Recognition of a DUF6265 domain by a 68-residue minibinder

The binder covers a surface of strands and loops on a DUF6265 domain-containing protein from a Flavobacteriales bacterium. Aromatic and aliphatic side chains make up much of this surface, with charged groups scattered among them.

Target: MKNLFVLFVAFSFICSCAETDEMQFVKKLGGKWASEENENSRFFEEWEVLTNGNLRGKGFLLSDGVDTTVSEELKIEKIKNEIFYVATVKNENNNQPVKFLLVENDSQHLVFENKLHDFPQRIKYFFLSERELKVVVEGEYKGQNESNEMLLGKW

Starting binder: RVYLAYLMMLFSRLAPNPDVELIERRGNRLVYEPTDPDDDDVADLRRALEAFRAAGGRPPDVEFRRRR

The two are predicted to dock like this:
């Protein structure tokens, strides 16, 4: 009975904590995020955590106070045992969504991937702190790896 | 497609392209001077800007000017 009971209790607590909401790290995207201003332009990404646990979002660029982006609807939703980043742009692809599967899901980062998309094929979110989010979009384009990143702060 | 990410990627390809010179940058206006008006990166960006406008966006004011 020496120290074995203590080890079992510790493992039980660890296992209990491991049974968690698969959307827990995705929900960290909730809120308003903004880039630094560059030449009177600032990028915003906003996410709303819905009551069903899914997310609805949008990304937009304000330039001289005017929204200059397309109407792009963003969602993150759980379908069965999978989580998808879903983007729909008016008047493109017959208004059909483009879906990216969540393939890396932890407290440090998220990776959404669609290997069949032309660009991007991966959308990555890095939780640098509670107030700092790095967004990386990347993929192969015309035989070359292209990657663009943006640092967002909580707004 | 994620339009903004694609558009940003196309602009980033122009910066190192020796055959496409940025000759004016003023606010939301950009003027490029390509050596070849049929440059592959230029053609891609033109199509993307047209698609962006058609989807209701307001992209930067981009002009491609022939060399003098």
């Amino acid at each position: 009975m020496k120290n074995l009971f203590v080890l079992f209790v510790a493992f039980s607590f660890i296992c209990s904590c491991a049974e968690t909401d698969e959307m827990q790290f995705v929900k960290k995207l909730g809120g308003k995020w903004a880039s630094e201003e560059n030449e009177n332009s600032r990028f915003f990404e906003e996410w709303e955590v819905l009551t069903n646990g899914n997310l609805r979002g949008k990304g937009f660029l304000l330039s001289d106070g005017v929204d200059t982006t397309v109407s792009e609807e963003l969602k993150i939703e759980k379908i069965k045992n999978e989580i998808f980043y879903v983007a729909t742009v008016k008047n493109e692809n017959n208004n059909q969504p483009v879906k990216f599967l969540l393939v890396e899901n932890d407290s440090q980062h998220l990776v959404f991937e669609n290997k069949l998309h032309d660009f991007p094929q991966r959308i990555k979110y890095f939780f640098l702190s509670e107030r700092e989010l790095k967004v990386v979009v990347e993929g192969e384009y015309k035989g070359q790896n292209e990657s663009n990143e943006m640092l967002l702060g909580k707004w | 497609r994620v339009y903004l990410a694609y558009l940003m990627m196309l602009f980033s390809r122009l910066a190192p392209n020796p055959d496409v010179e940025l000759i004016e940058r003023r606010g939301n206006r950009l003027v490029y001077e390509p050596t070849d008006p049929d440059d592959d990166d230029v053609a891609d960006l033109r199509r993307a800007l047209e698609a962006f406008r058609a989807a209701g966006g307001r992209p930067p004011d981009v002009e491609f000017r022939r060399r003098r």

The binder's first helix lies across the target's Phe43, Phe119 and Tyr141, while its second reaches the target's Lys142 and Val70. All structures and outcomes here come from computation, and none from measurement. Each variant carries replacements in the binder and is compared with the parent, the best design up to that point.

1. Val2 to Thr and Met9 to Phe both alter the first helix. Val2 rests on the target's Phe100, and Met9 on its Phe119, Tyr141 and Glu146. With these replacements, predicted affinity holds, and the parent stays. Both new residues keep the old partners, and Phe9 also reaches Ser147 and Asn148. The binder shifts, however, and Tyr6 loses its hydrogen bond to the target's Tyr141, so gains and losses may cancel.

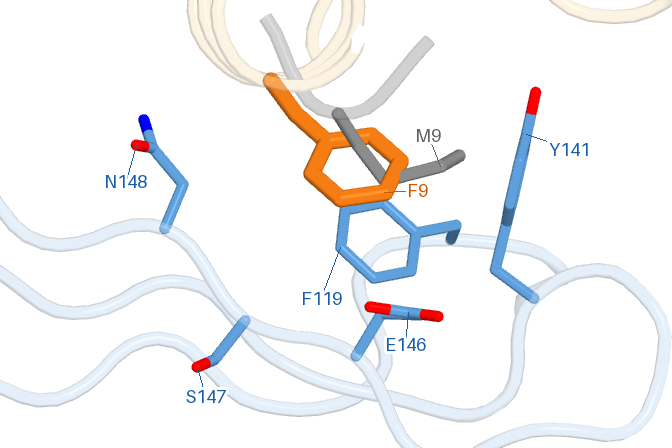
Met9 to Phe beside Phe119, Tyr141 and Glu146, with the old side chain gray, the new one orange and the target's residues blue. Each close-up shows one of several predicted models, with close polar atoms joined by dashes; the description keeps to bonds found in a majority of the models.

2. Asp40 to Trp and Asp44 to Val change the second helix. Asp40 grazes the target's Lys142, whereas Asp44 forms a salt bridge with it and a hydrogen bond with Tyr141. The variant is probably a far worse binder and is set aside. No reliable pose emerges. Valine can make neither of Asp44's polar interactions, though the bulky tryptophan may share the blame.

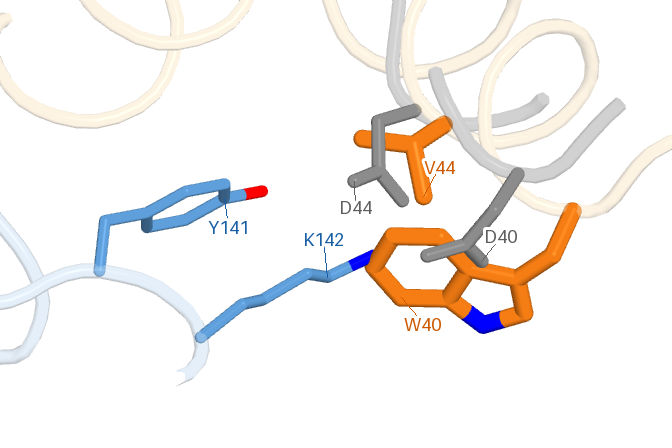
Asp44 to Val and Asp40 to Trp, superposed on the parent's pose, near the target's Tyr141 and Lys142.

3. Arg1 to Met and Tyr3 to Glu remodel the amino terminus. Arg1 makes little contact with the target's Glu72, and Tyr3 lies on its Val70 and Val89. This variant is predicted to grip better and becomes the parent. Met1 settles on the target's Phe43 and makes a backbone hydrogen bond to Glu72. Glu3 keeps both valine contacts but approaches the like-charged Glu92. The new nonpolar contact at position 1 is a plausible source of the gain, although the two replacements are not separated.

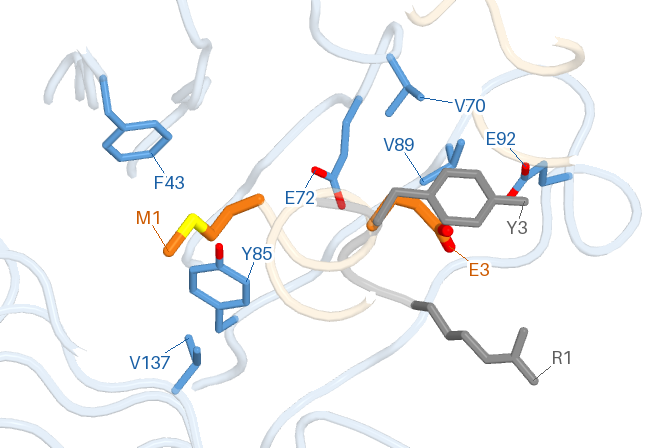
Arg1 to Met and Tyr3 to Glu, with the old binder superposed on the new pose, among the target's Phe43, Val70, Glu72 and Val89.

4. Met1 to Leu and Glu3 to Gly revisit the residues touching the target's Phe43 and its two valines. The interface is likely as good as that of the parent, which is retained. Leu1 reproduces methionine's contacts. Gly3 makes a backbone hydrogen bond to the target's Glu72 and gives up both the valine packing and the nearby like charge, which may offset each other.

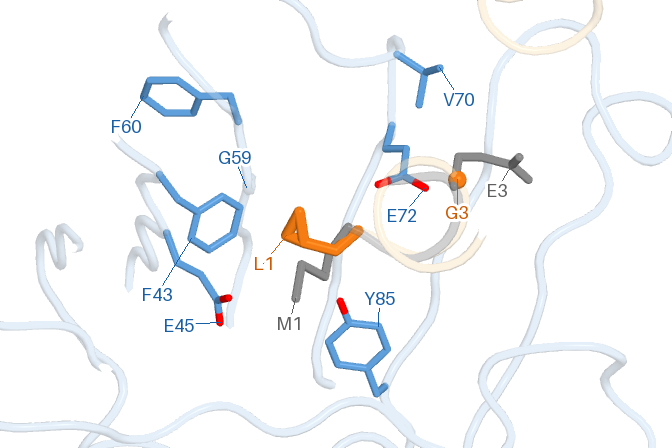
Met1 to Leu and Glu3 to Gly near the target's Phe43, Val70 and Glu72.

5. Met9 to Trp enlarges the side chain lying against the target's Phe119, Tyr141 and Glu146. Applied to the parent, it strongly disfavors predicted binding and is dropped. The complex has no dependable pose. Since an earlier variant accommodated phenylalanine here, the larger indole ring probably exceeds the available space.

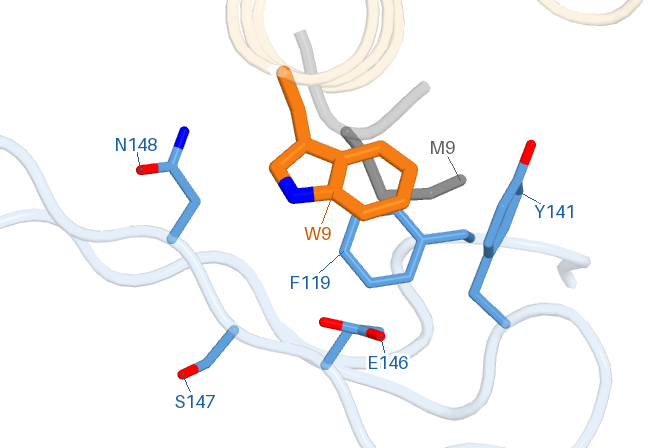
Met9 to Trp with the target's Phe119, Tyr141, Glu146 and Asn148.

6. Arg13 to Ala, in the first helix, accompanies Phe52 to Tyr, in the second. Arg13 lies along the target's Tyr141 and pairs with Glu146, while Phe52 covers Thr69 and Val70. When both replacements enter the binder, predicted affinity falls steeply, and the parent stands. The binder cannot be placed with confidence. Alanine lacks arginine's reach and charge, but this variant alone cannot assign the loss.

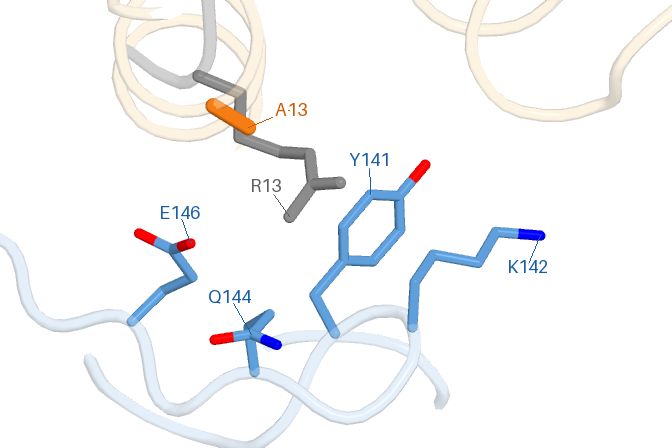
Arg13 to Ala near the target's Tyr141, Lys142 and Glu146.

7. Phe52 to Tyr, now alone, adds a hydroxyl to the ring on the target's Thr69 and Val70. The result is probably a better binder, and it becomes the parent. Tyr52 preserves the packing and hydrogen-bonds to the backbone of Val70, which likely explains the gain. By comparison, the preceding loss points to the removal of Arg13.

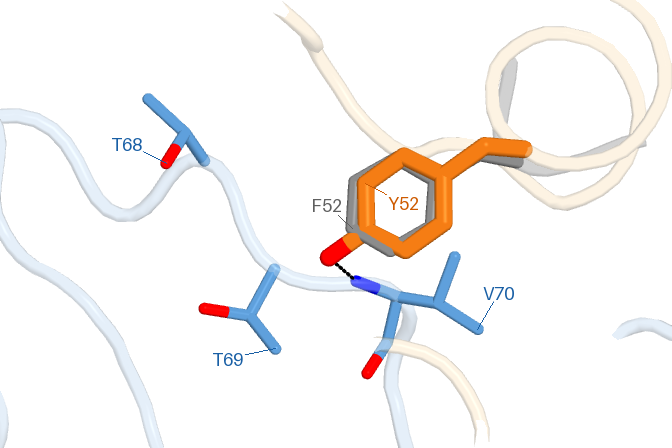
Phe52 to Tyr against the target's Thr68, Thr69 and Val70.

8. Met1 to Leu is paired with Val2 to Ile. Met1 contacts the target's Phe43, Val2 contacts its Ala87 and Phe100, and both make backbone hydrogen bonds to Glu72. The modelled grip is about the same, and neither replacement is kept. All these contacts survive, and Ile2 extends to the target's Val98 and Pro120. The site apparently has room for the extra carbon without rewarding it.

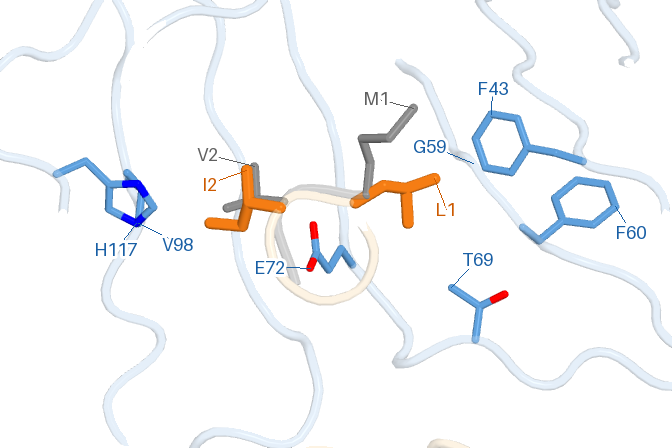
Val2 to Ile and Met1 to Leu near the target's Phe43, Glu72 and Val98.

9. Val2 to Thr and Met9 to Arg add polarity where the binder meets the target's Phe100 and Phe119, respectively. The interface is likely far worse than the parent's, and the variant is discarded. No credible pose is found. Thr2 was tolerated in an earlier setting, so suspicion falls on Arg9, whose charge may sit poorly among aromatic rings even with the target's Glu146 nearby.

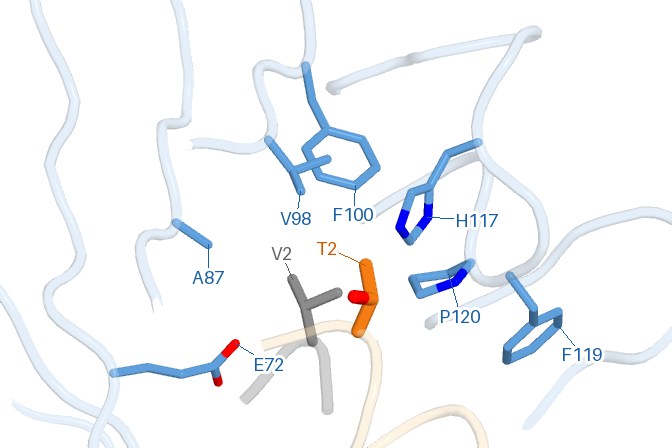
Val2 to Thr, superposed on the parent's pose, near the target's Glu72, Ala87 and Phe100.

10. Met9 to Ala comes with Arg58 to His. Met9 contacts the target's Phe119, Tyr141 and Glu146, while Arg58, in a binder loop, rests on the target's Thr68 and shares a backbone hydrogen bond with it. Together they are predicted to disfavor binding heavily, so the parent remains. The pose is unresolved. Alanine may leave a hollow beside the aromatic rings, though His58 could also contribute.

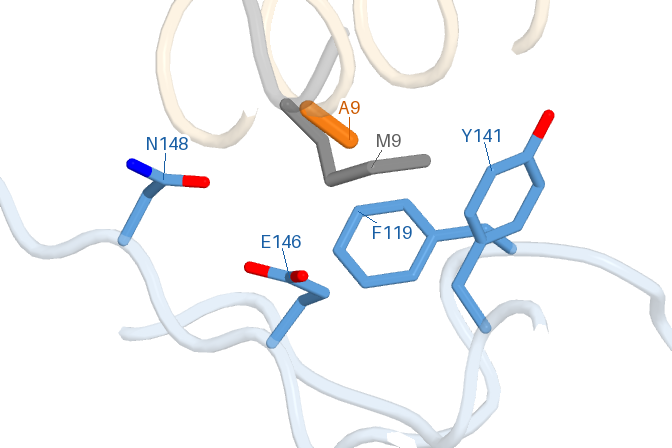
Met9 to Ala, superposed on the parent's pose, with the target's Phe119, Tyr141 and Glu146.

11. Glu3 to Tyr and Tyr6 to Glu exchange two side chains in the first helix. Glu3 touches the target's Val70, Glu72 and Val89, and Tyr6 lies on Phe119 and Tyr141, hydrogen-bonding to the latter. With this exchange, computed affinity falls, and it is not adopted. Tyr3 finds the target's Thr88, but Glu6 only brushes Phe119. The binder shifts, and Asp44 also loses its hydrogen bond to Tyr141. Weaker anchoring around that target ring is a likely cause.

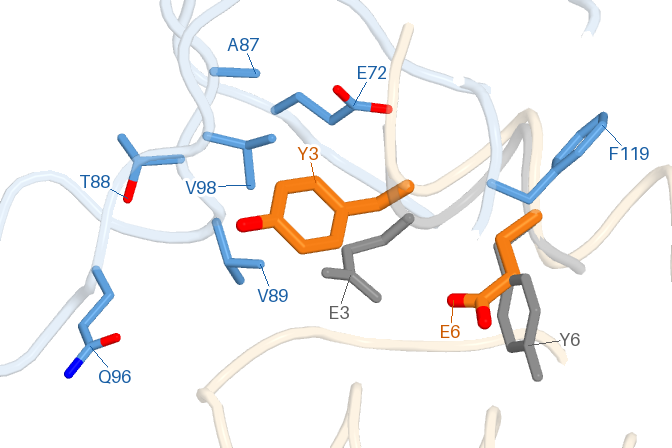
Glu3 to Tyr and Tyr6 to Glu near the target's Glu72, Thr88, Val89 and Phe119.

12. Leu10 to Phe and Asp44 to His alter two neighbors of the target's Tyr141. Leu10 leans on it, and Asp44 hydrogen-bonds to it while pairing with Lys142. This is probably a much poorer binder, and the parent is unchanged. No trustworthy pose results. As with valine, position 44 loses its negative charge, although crowding by Phe10 is also possible.

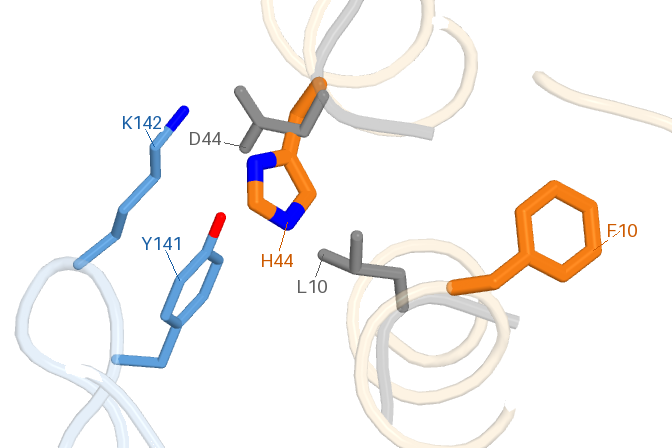
Asp44 to His and Leu10 to Phe, superposed on the parent's pose, beside the target's Tyr141 and Lys142.

13. Arg13 to His is combined with Gly57 to Thr. Arg13 contacts the target's Tyr141 and pairs with Glu146, while Gly57, in a loop, skims target residues 68 to 70. The variant is expected to grip far worse and is left behind. His13 offers Glu146 a hydrogen bond in place of the salt bridge, and Thr57 makes little contact. The binder shifts, and Tyr6 and Tyr52 lose their hydrogen bonds to the target. Either the lost charge or a less pliable loop could be responsible.

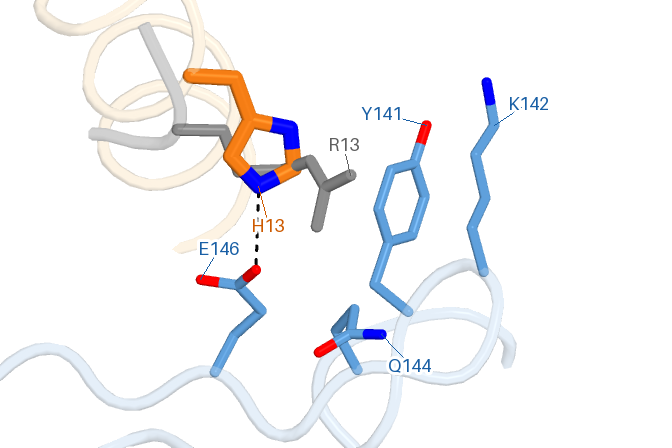
Arg13 to His near the target's Tyr141 and Glu146.

14. Pro16 to Arg changes a first-helix residue with no consistent target contact, and Ala55 to Leu enlarges a second-helix residue on the target's Val70. The interface is likely better than the parent's, and both are carried forward. Arg16 forms a salt bridge with the target's Glu146, and Leu55 spans Val70 and Val89. Either could supply the gain, which comes despite the binder's Arg47 now lying near the target's like-charged Lys142.

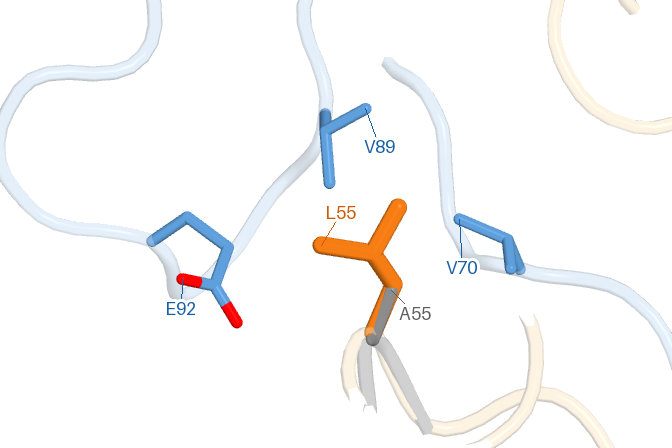
Ala55 to Leu with the target's Val70, Val89 and Glu92.

15. Glu3 to Met and Gly57 to Arg affect the residue on the target's Val70, Glu72 and Val89 and the glycine skirting its 68 to 70 loop. In the model they strongly disfavor binding, and the parent is kept. Met3 retains Glu72 and Val89. Arg57 reaches the target's Thr69 and Ser71, but neighboring Arg58 loses its packing and backbone hydrogen bond with the target's Thr68. The binder's loop may need glycine, although Met3 is not cleared.

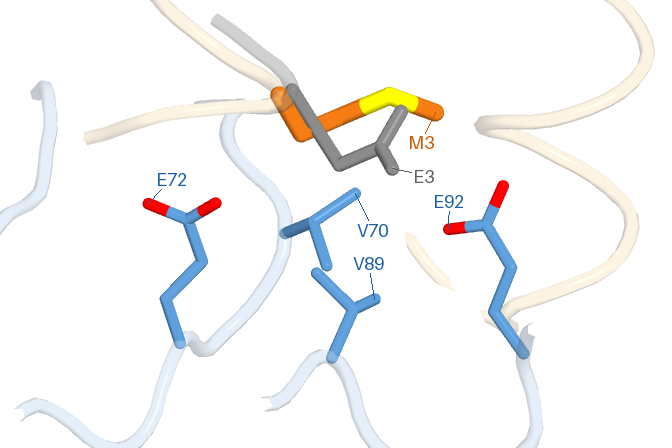
Glu3 to Met near the target's Val70, Glu72 and Val89.

16. Met1 to Ala accompanies Glu3 to Tyr. Met1 now lies against the target's Phe43, Gly59, Thr69 and Glu72, and Glu3 against Val70, Glu72 and Val89. When these go into the binder, predicted affinity drops, and neither is retained. Ala1 no longer reaches Phe43, while Tyr3 keeps the valines but loses Glu72. Lost packing at position 1 would explain the result, but Tyr3 has now appeared in two weaker variants and may contribute.

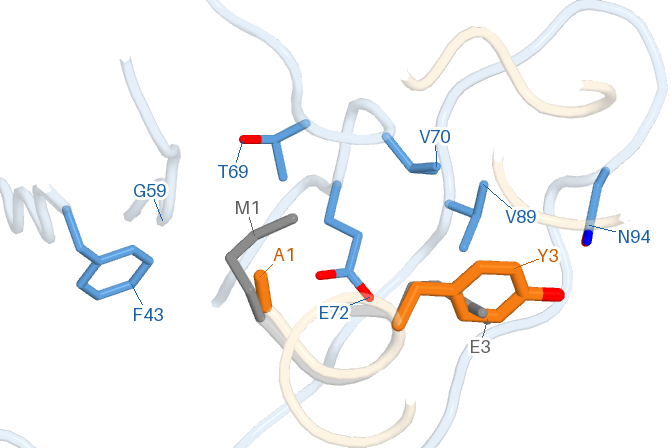
Met1 to Ala and Glu3 to Tyr near the target's Phe43, Val70, Glu72 and Val89.

17. Arg16 to Gln and Arg25 to Lys, the latter in the binder's first strand, alter the salt-bridge partners of the target's Glu146 and Glu39, respectively. The change is probably neutral, and the parent stays. Lys25 preserves its bridge, whereas Gln16 makes no lasting contact. The Arg16 bridge thus seems dispensable, suggesting that Leu55 supplied more of their joint gain.

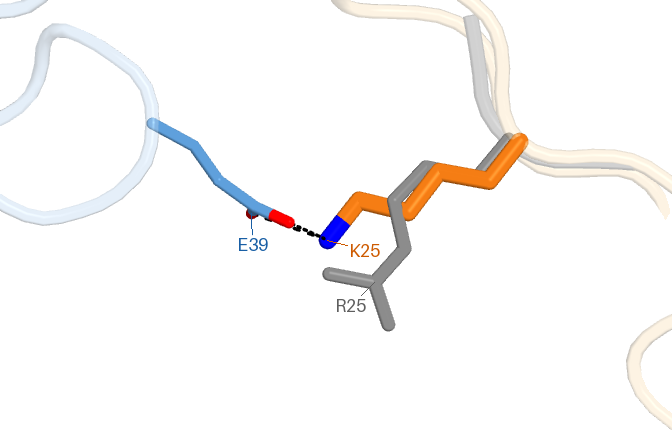
Arg25 to Lys opposite the target's Glu39.

The best design is variant 14, which carries Met1, Glu3, Arg16, Tyr52 and Leu55. Its interface is modelled with confidence, and it is predicted to bind far better than the starting binder.

Final binder: MVELAYLMMLFSRLARNPDVELIERRGNRLVYEPTDPDDDDVADLRRALEAYRALGGRPPDVEFRRRR

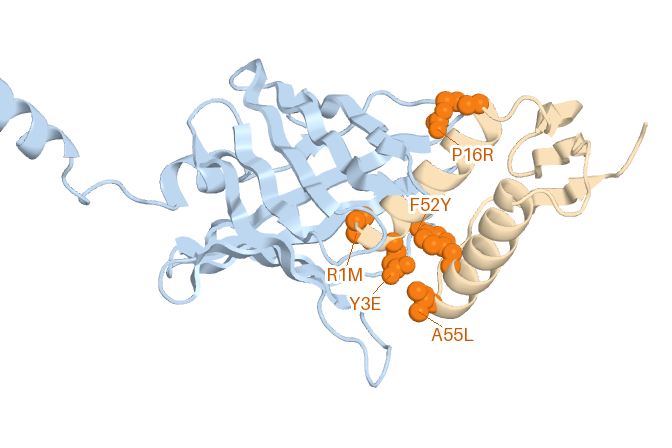
The whole final complex, with the target pale blue, the binder pale orange and the side chains that differ from the start as orange spheres.

The predictions favor a binder that surrounds the target's Tyr141 with Tyr6, Leu10 and a medium-sized nonpolar residue at position 9, either methionine or perhaps phenylalanine. Beside these they favor complementary charges: Arg13 for the target's Glu146 and Asp44 for its Lys142. Position 1 suits methionine or leucine against the target's Phe43. Over the target's Val70, the preference is for tyrosine at 52, which packs and bonds to the backbone, and probably leucine at 55. Positions 2, 16 and 25 appear more permissive.

The clearest things to avoid are tryptophan at 9 and alanine at 13. The predictions also weigh against arginine or alanine at 9, alanine at 1, tyrosine at 3, glutamate at 6, and replacing Asp44 or Gly57, though each of these was tested only alongside another replacement.